Q: The target is a HEAT repeat domain-containing protein from Paenibacillus, possibly a single domain of it: MNDPREFLPFCAVRALGAYYSYAKEDQQVMIQSIIKTAMNDSRWRMREASAMALQSIGEDGFALVRQLIDMWEEGANGFEQRAFVAALAHPPLLKKKENTLYCLQLATRIMESMGSGEVQYEDAEHFRVLSKGLEYSLSVFVASEPEAGFAMLEKFAKSPDNRIIKIVKSNLGKSRLSKKYALQVAEILKSLTIQERT

The starting minibinder is: MSKREAIIEGLEELKKYVSGDKELSDMVDDILDYVKNNEMTKETLTKILFGLAVLFLMVKDKVAKKQSIELLHMVMDEIIEAEKKE

Co-folded model of the target and the binder:
Amino acid sequence: MNDPREFLPFCAVRALGAYYSYAKEDQQVMIQSIIKTAMNDSRWRMREASAMALQSIGEDGFALVRQLIDMWEEGANGFEQRAFVAALAHPPLLKKKENTLYCLQLATRIMESMGSGEVQYEDAEHFRVLSKGLEYSLSVFVASEPEAGFAMLEKFAKSPDNRIIKIVKSNLGKSRLSKKYALQVAEILKSLTIQERT
Amino acid sequence: MSKREAIIEGLEELKKYVSGDKELSDMVDDILDYVKNNEMTKETLTKILFGLAVLFLMVKDKVAKKQSIELLHMVMDEIIEAEKKE
């Protein structure tokens, strides 16, 4: 039976994200630790709270959230990588081209790592949770910078890894892409059909 | 002034600016009650921090928002100090 007070930690983690830009540097280090712990919580609601906290930090300044992701990216596990892409898949953060290009570059590094079989994905739950996040998040980045975004999807449509192909197909099916960019979506889907025949 | 007294004083002052909002006023009273009935340890200060953070997110009045920030600064400083003693 879930403790009714479980929702207080969720709201608090979110709120600390909103407070972050007001905090002193040593207080920011404490908030960073709280968010990182939440990224790795066994409860999906707490992991979601961590992503929402990062979104709030990014709303106060993209450089602030980018600094955190840059600091954590090396050695990040699948839960942490999921938090990064979930946080950044937030249209208010994607109004400047340079910010969306950062998100596409980050997503590219994550997708390349997943395809390489690196050790941080040996936990099947980490891979599964990250994959589910990417099945949505890429479409948000692509819609914000379609030229670079569709180039990224086309690159990964050539992957020999069916798990990577599943992520690409899922994003191509999102209405934000399939309705607005029908020609680009159709072109990539056609290339996937040809590849499957070979 | 003790840690407890400083937190109580700050919360009572903040309450004056949210008294017209039942939900916010009840929240402040809940935090006050917790502060009054518990020792100021790292664990209890962390729970107070969580309550203050949610209060900060919810307050709309400019004065109340500024006071919630000041309370958060104070409580976070106390938690950091408690960590140094461990």

A: Every structure and every change in binding discussed here is a computed prediction, unconfirmed by measurement.

Q: Is the binder substitution D77A predicted to harm or help the complex?

A: Harm it. In the binder's fourth helix, D77 forms a salt bridge with target K24 and a hydrogen bond to target Q27. Alanine only grazes Q27. Losing those bonds apparently outweighs escaping the like charge of nearby target D26. The starting design remains the reference, the best so far.

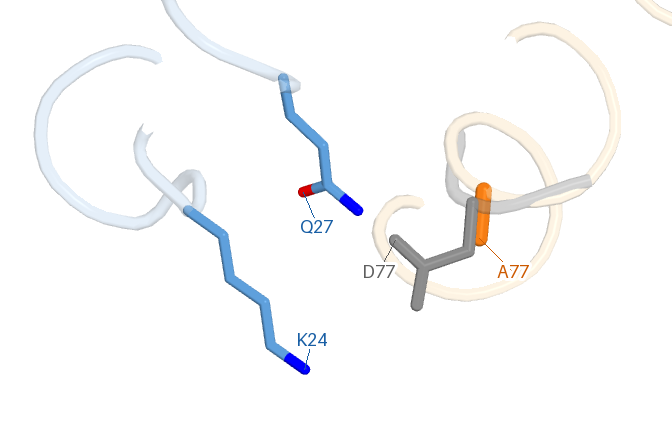
D77A with target K24 and Q27; close-ups show old side chains in gray, new ones in orange and target residues in blue. Here and below, any dashes link polar atoms that lie close in one sampled model; a bond that most other predictions lack is treated as absent in the text.

Q: Is a candidate with A53F, F56V and I69W expected to keep, gain or lose binding?

A: Likely to lose a great deal. In the reference's third helix, A53 touches target L16 and F56 lies against target A18, Y19 and Y22. I69, in the fourth, shares those tyrosines. The candidate cannot be placed reliably, so crowding by the new rings is only a guess.

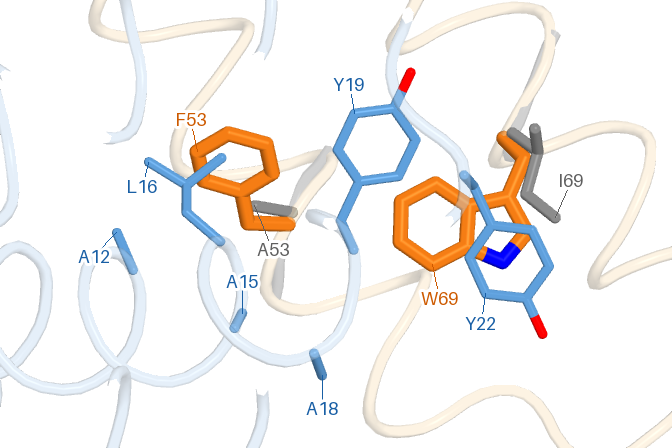
A53F and I69W laid onto the reference pose, with target A12, A15, L16, A18, Y19 and Y22.

Q: Were the binder to carry F56Y, L72Y and D77E, how would it fare?

A: Likely far worse than the reference. Binder F56 and L72 both meet target Y19, where tyrosines would add bulk and polarity, while glutamate lengthens the acid facing target K24. No dependable pose emerges, and no single substitution can be blamed.

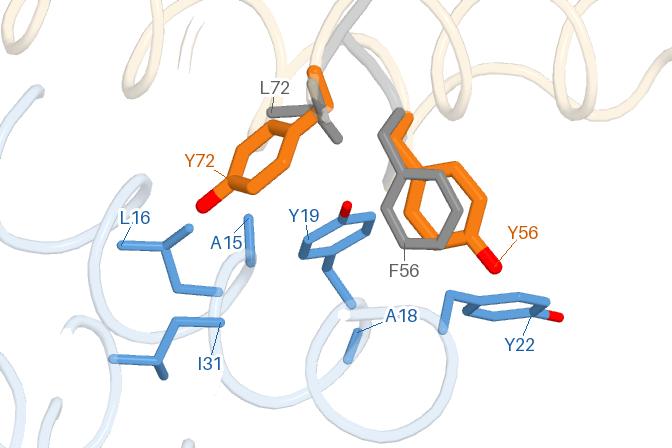
F56Y and L72Y laid onto the reference pose, with target A15, L16, A18, Y19, Y22 and I31.

Q: Would A53V disrupt binding?

A: No, it is predicted to enhance it. Alanine reaches only target L16, whereas valine also meets A12, A15 and Y19, probably filling spare room along this hydrophobic helix face. Binder H73 also gains contact with target K24. This candidate becomes the reference.

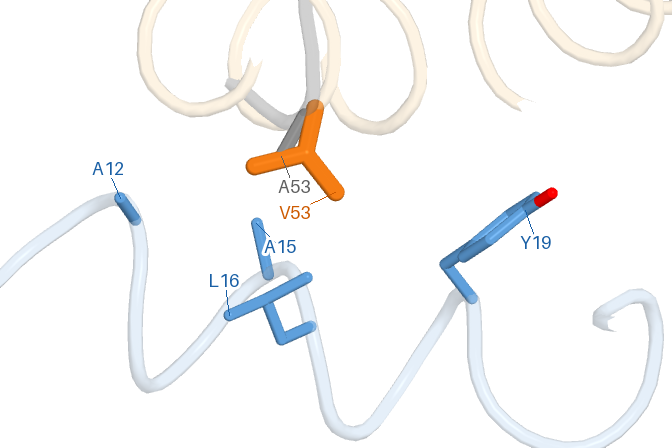
A53V with target A12, A15, L16 and Y19.

Q: Should F50Y be harmful or helpful?

A: Neither; it is predicted to be roughly neutral. Either ring, in the binder's third helix, rests against target A12, and the added hydroxyl finds no partner. The reference stands.

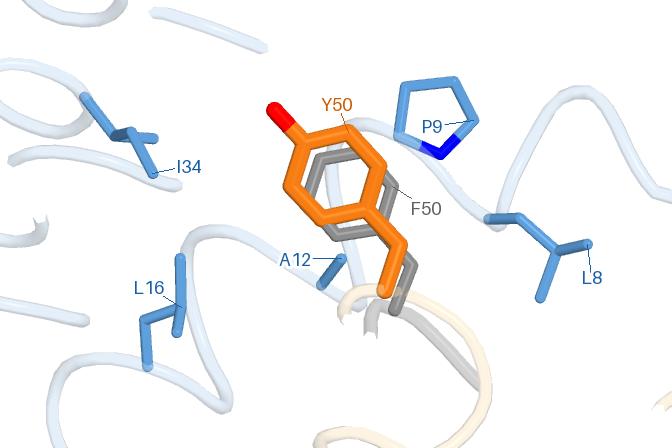
F50Y with target L8, P9, A12, L16 and I34.

Q: Is the F56L candidate expected to keep, gain or lose binding?

A: Likely to lose binding. Leucine retains target Y22 but gives up A18 and Y19, and the binder shifts. Its F50 and V53 leave target A12, and V53 leaves L16, while its K42, L49 and F50 pick up target F7, L16 and C11, respectively. The broad ring seems to help seat the binder, so F56 stays.

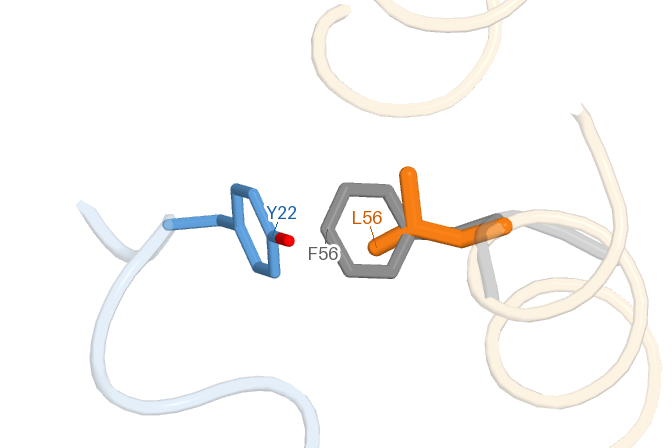
F56L with target Y22, the old binder laid onto the new pose.

Q: How would a binder carrying F50H, V53I and H73F fare?

A: Likely far worse than the reference. Binder H73 hydrogen-bonds to target Y19 and the backbone of Y22, which a phenylalanine side chain cannot do. The other substitutions put polarity beside target A12 and enlarge the valine. Without a trustworthy pose, the cause stays open.

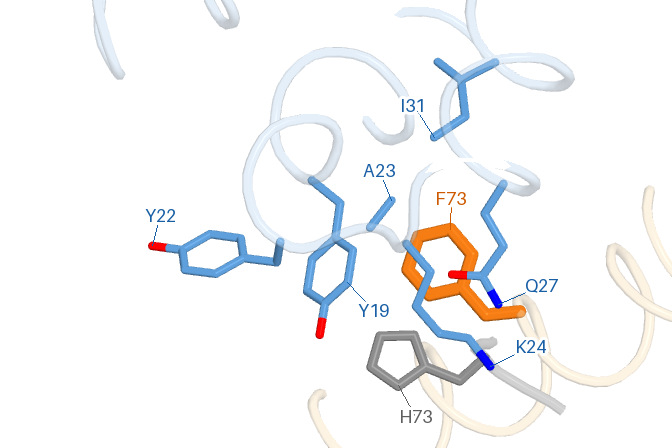
H73F with target Y19, Y22, A23, K24, Q27 and I31.

Q: Would F50L, L72A and I80Q disrupt binding?

A: Yes, severely, by prediction. In the reference these positions meet target A12, Y19, and D26 with Q27, respectively. Each substitution trims hydrophobic surface, which may add up, but the modelled complex is too uncertain to tell.

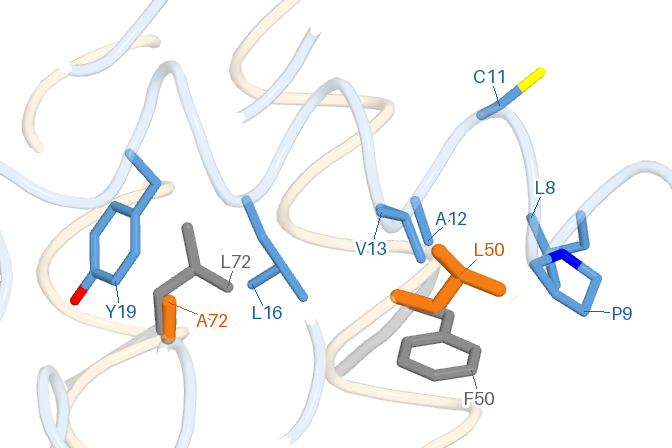
F50L and L72A laid onto the reference pose, with target L8, P9, C11, A12, V13, L16 and Y19.

Q: Are F50Y, V54Y and I80H together harmful or helpful?

A: Very harmful, the prediction says. Binder V54 fits against target C11 and A12; tyrosine loses A12 and extends to M1 and F7. In the fourth helix, I80 lies along target D26 and Q27, whereas histidine scarcely brushes D26. F50Y keeps its A12 contact and was neutral alone, so suspicion falls on the other two.

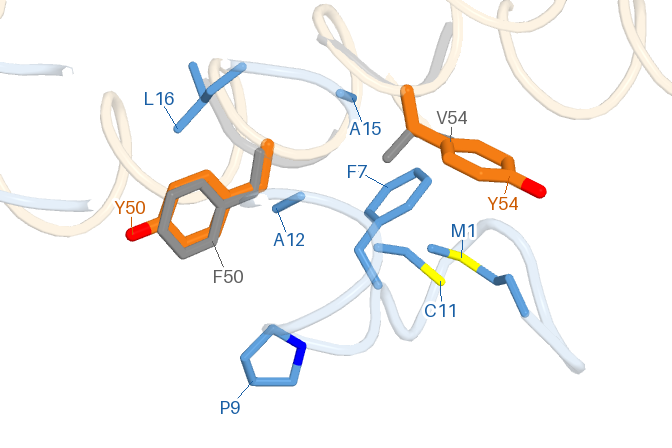
V54Y and F50Y with target M1, F7, P9, C11, A12, A15 and L16.

Q: Should a candidate with G51I, V53W and I80Y keep, gain or lose binding?

A: Likely to lose much of it. Binder G51 has no steady target contact, I80 borders target D26 and Q27, and V53 already sits close against the target helix. Tryptophan may be too large there, though no credible pose is available to show it.

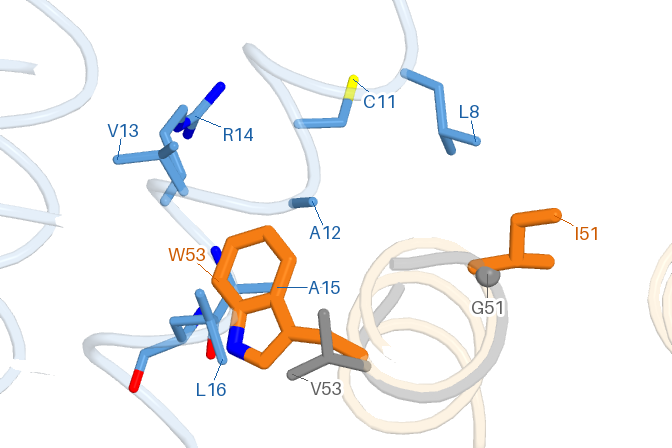
V53W and G51I laid onto the reference pose, with target L8, C11, A12, V13, R14, A15 and L16.

Q: Were the binder to carry F50E, how would it compare?

A: Likely on par with the reference, which stays. Glutamate still touches target A12, although binder V53 loses target Y19. A ring at position 50 appears dispensable here.

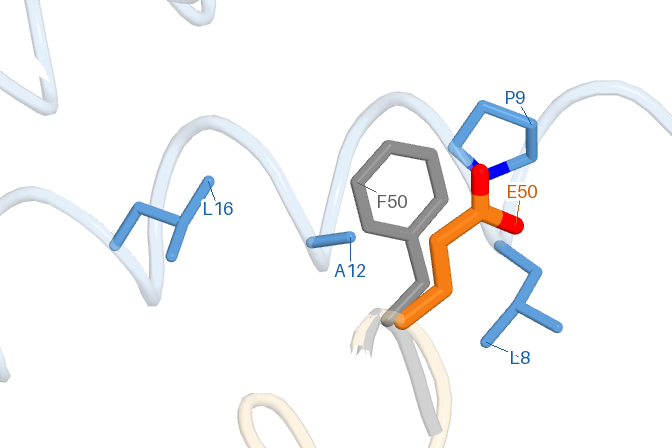
F50E with target L8, P9, A12 and L16.

Q: Would F50Y, G51R and L57D disrupt binding?

A: No, they are predicted to enhance it. Binder Y50 now reaches target L8 and P9 as well as A12. R51 meets L8, where glycine offered nothing, and D57 retains leucine's contact with target A15. The wider coverage may explain the gain, but F50Y alone was neutral and neither other substitution is isolated. All three enter the new reference.

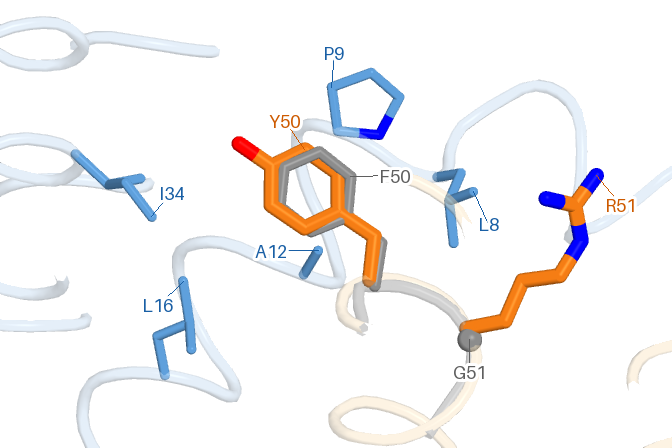
F50Y and G51R with target L8, P9, A12, L16 and I34.

Q: Is H73D harmful or helpful?

A: Roughly neutral, by prediction. Aspartate gives up histidine's hydrogen bonds to target Y19 and Y22, keeps the backbone bond to Q27, and adds a salt bridge with K24 and another hydrogen bond to Q27. The exchange seems even, and H73 stays.

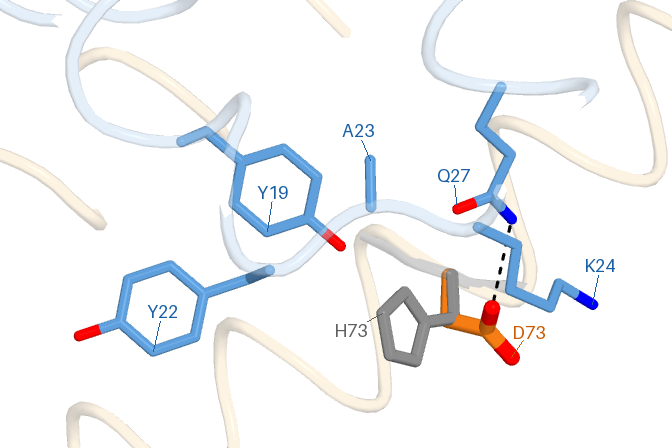
H73D with target Y19, Y22, A23, K24 and Q27.

Q: Is I80R expected to keep, gain or lose binding?

A: Likely to keep it. In this reference, isoleucine touches target D26, Q27 and M30. Arginine retains only D26 but forms a salt bridge with it, plausibly offsetting the lost packing. It is not carried forward.

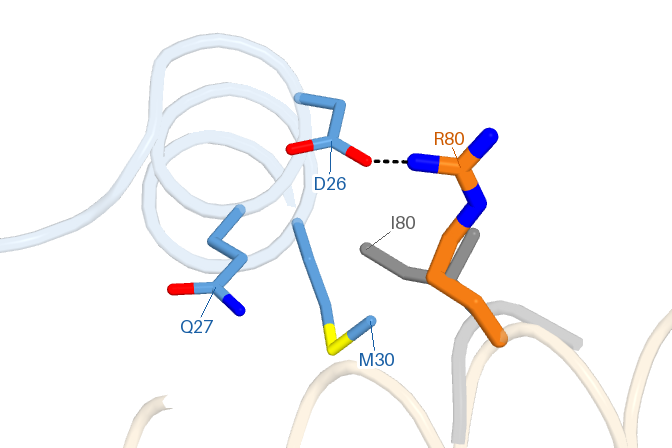
I80R with target D26, Q27 and M30.

Q: How would the binder fare with Y17L, V53A and M76L?

A: Likely on par with the reference, which is retained. Position 17, in the binder's first helix, makes no steady target contact either way. A53 falls back to target L16 alone, and L76 keeps methionine's contacts with target Y19, Q27 and M30 but misses I31. Binder E83 gains target M30, while H73 loses its bond to target Y22. These contacts do not explain the tie, so valine's earlier advantage may depend on context.

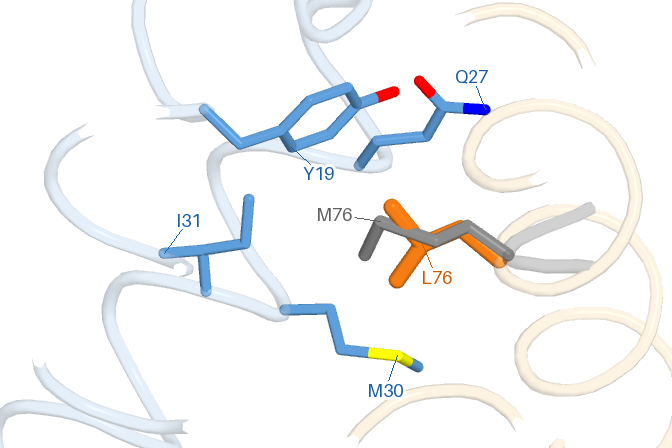
M76L with target Y19, Q27, M30 and I31.

Q: Would V53I, D57G and H73Y disrupt binding?

A: Yes, the predicted loss is large, and the binder's placement is unresolved. Isoleucine and tyrosine add bulk at positions touching target Y19, while glycine removes the side chain facing target A15 and may loosen the third helix. Any of these could contribute.

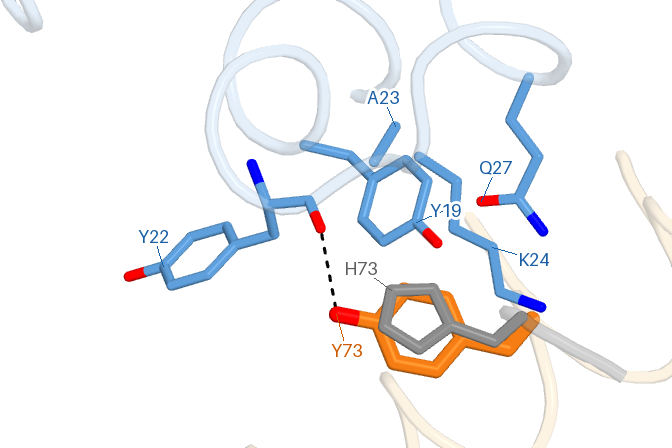
H73Y with target Y19, Y22, A23, K24 and Q27.

Q: Are I69F, H73S and M76I harmful or helpful?

A: Predicted to be very harmful. All three fourth-helix positions contact target Y19 in the reference. Adding a ring, shortening a hydrogen-bonding side chain and replacing flexible methionine with branched isoleucine might spoil that fit, but no reliable structure confirms this.

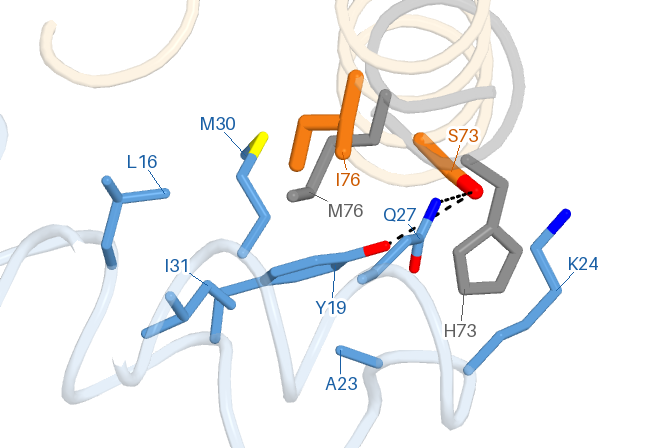
H73S and M76I with target L16, Y19, A23, K24, Q27, M30 and I31.

Q: Which design comes out best overall?

A: The one carrying F50Y, G51R, A53V and L57D, predicted to bind better than the start, with a confidently modelled interface: MSKREAIIEGLEELKKYVSGDKELSDMVDDILDYVKNNEMTKETLTKILYRLVVLFDMVKDKVAKKQSIELLHMVMDEIIEAEKKE

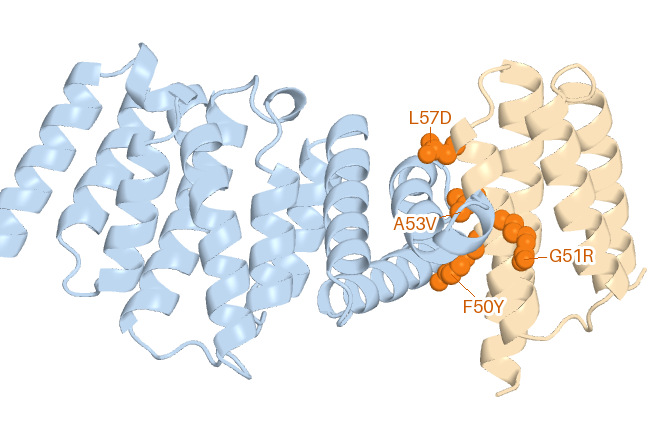
The final complex, with the target pale blue, the binder pale orange and side chains that differ from the start as orange spheres.

Q: What does this target want from a binder?

A: The predictions favor hydrophobic packing by the binder's third and fourth helices, with a polar edge. Compact valines at 53 and 54 cover the region around target A12, and phenylalanine at 56 spans target A18, Y19 and Y22. Binder I69, L72 and M76 gather around target Y19, while M76, I79 and I80 cover target M30.

At the edge, the predictions favor aspartate at binder position 77, facing target K24 and Q27. Position 73 accepts histidine or aspartate, and 80 accepts isoleucine or arginine. Position 50 is tolerant, and Y50, R51 and D57 are favored as a set.

They argue against shrinking binder F56 or removing the charge at 77. Side chains larger than valine at 53 or 54, and aromatic replacements at 69, 72 or 73, also look risky, though these appear only alongside other substitutions.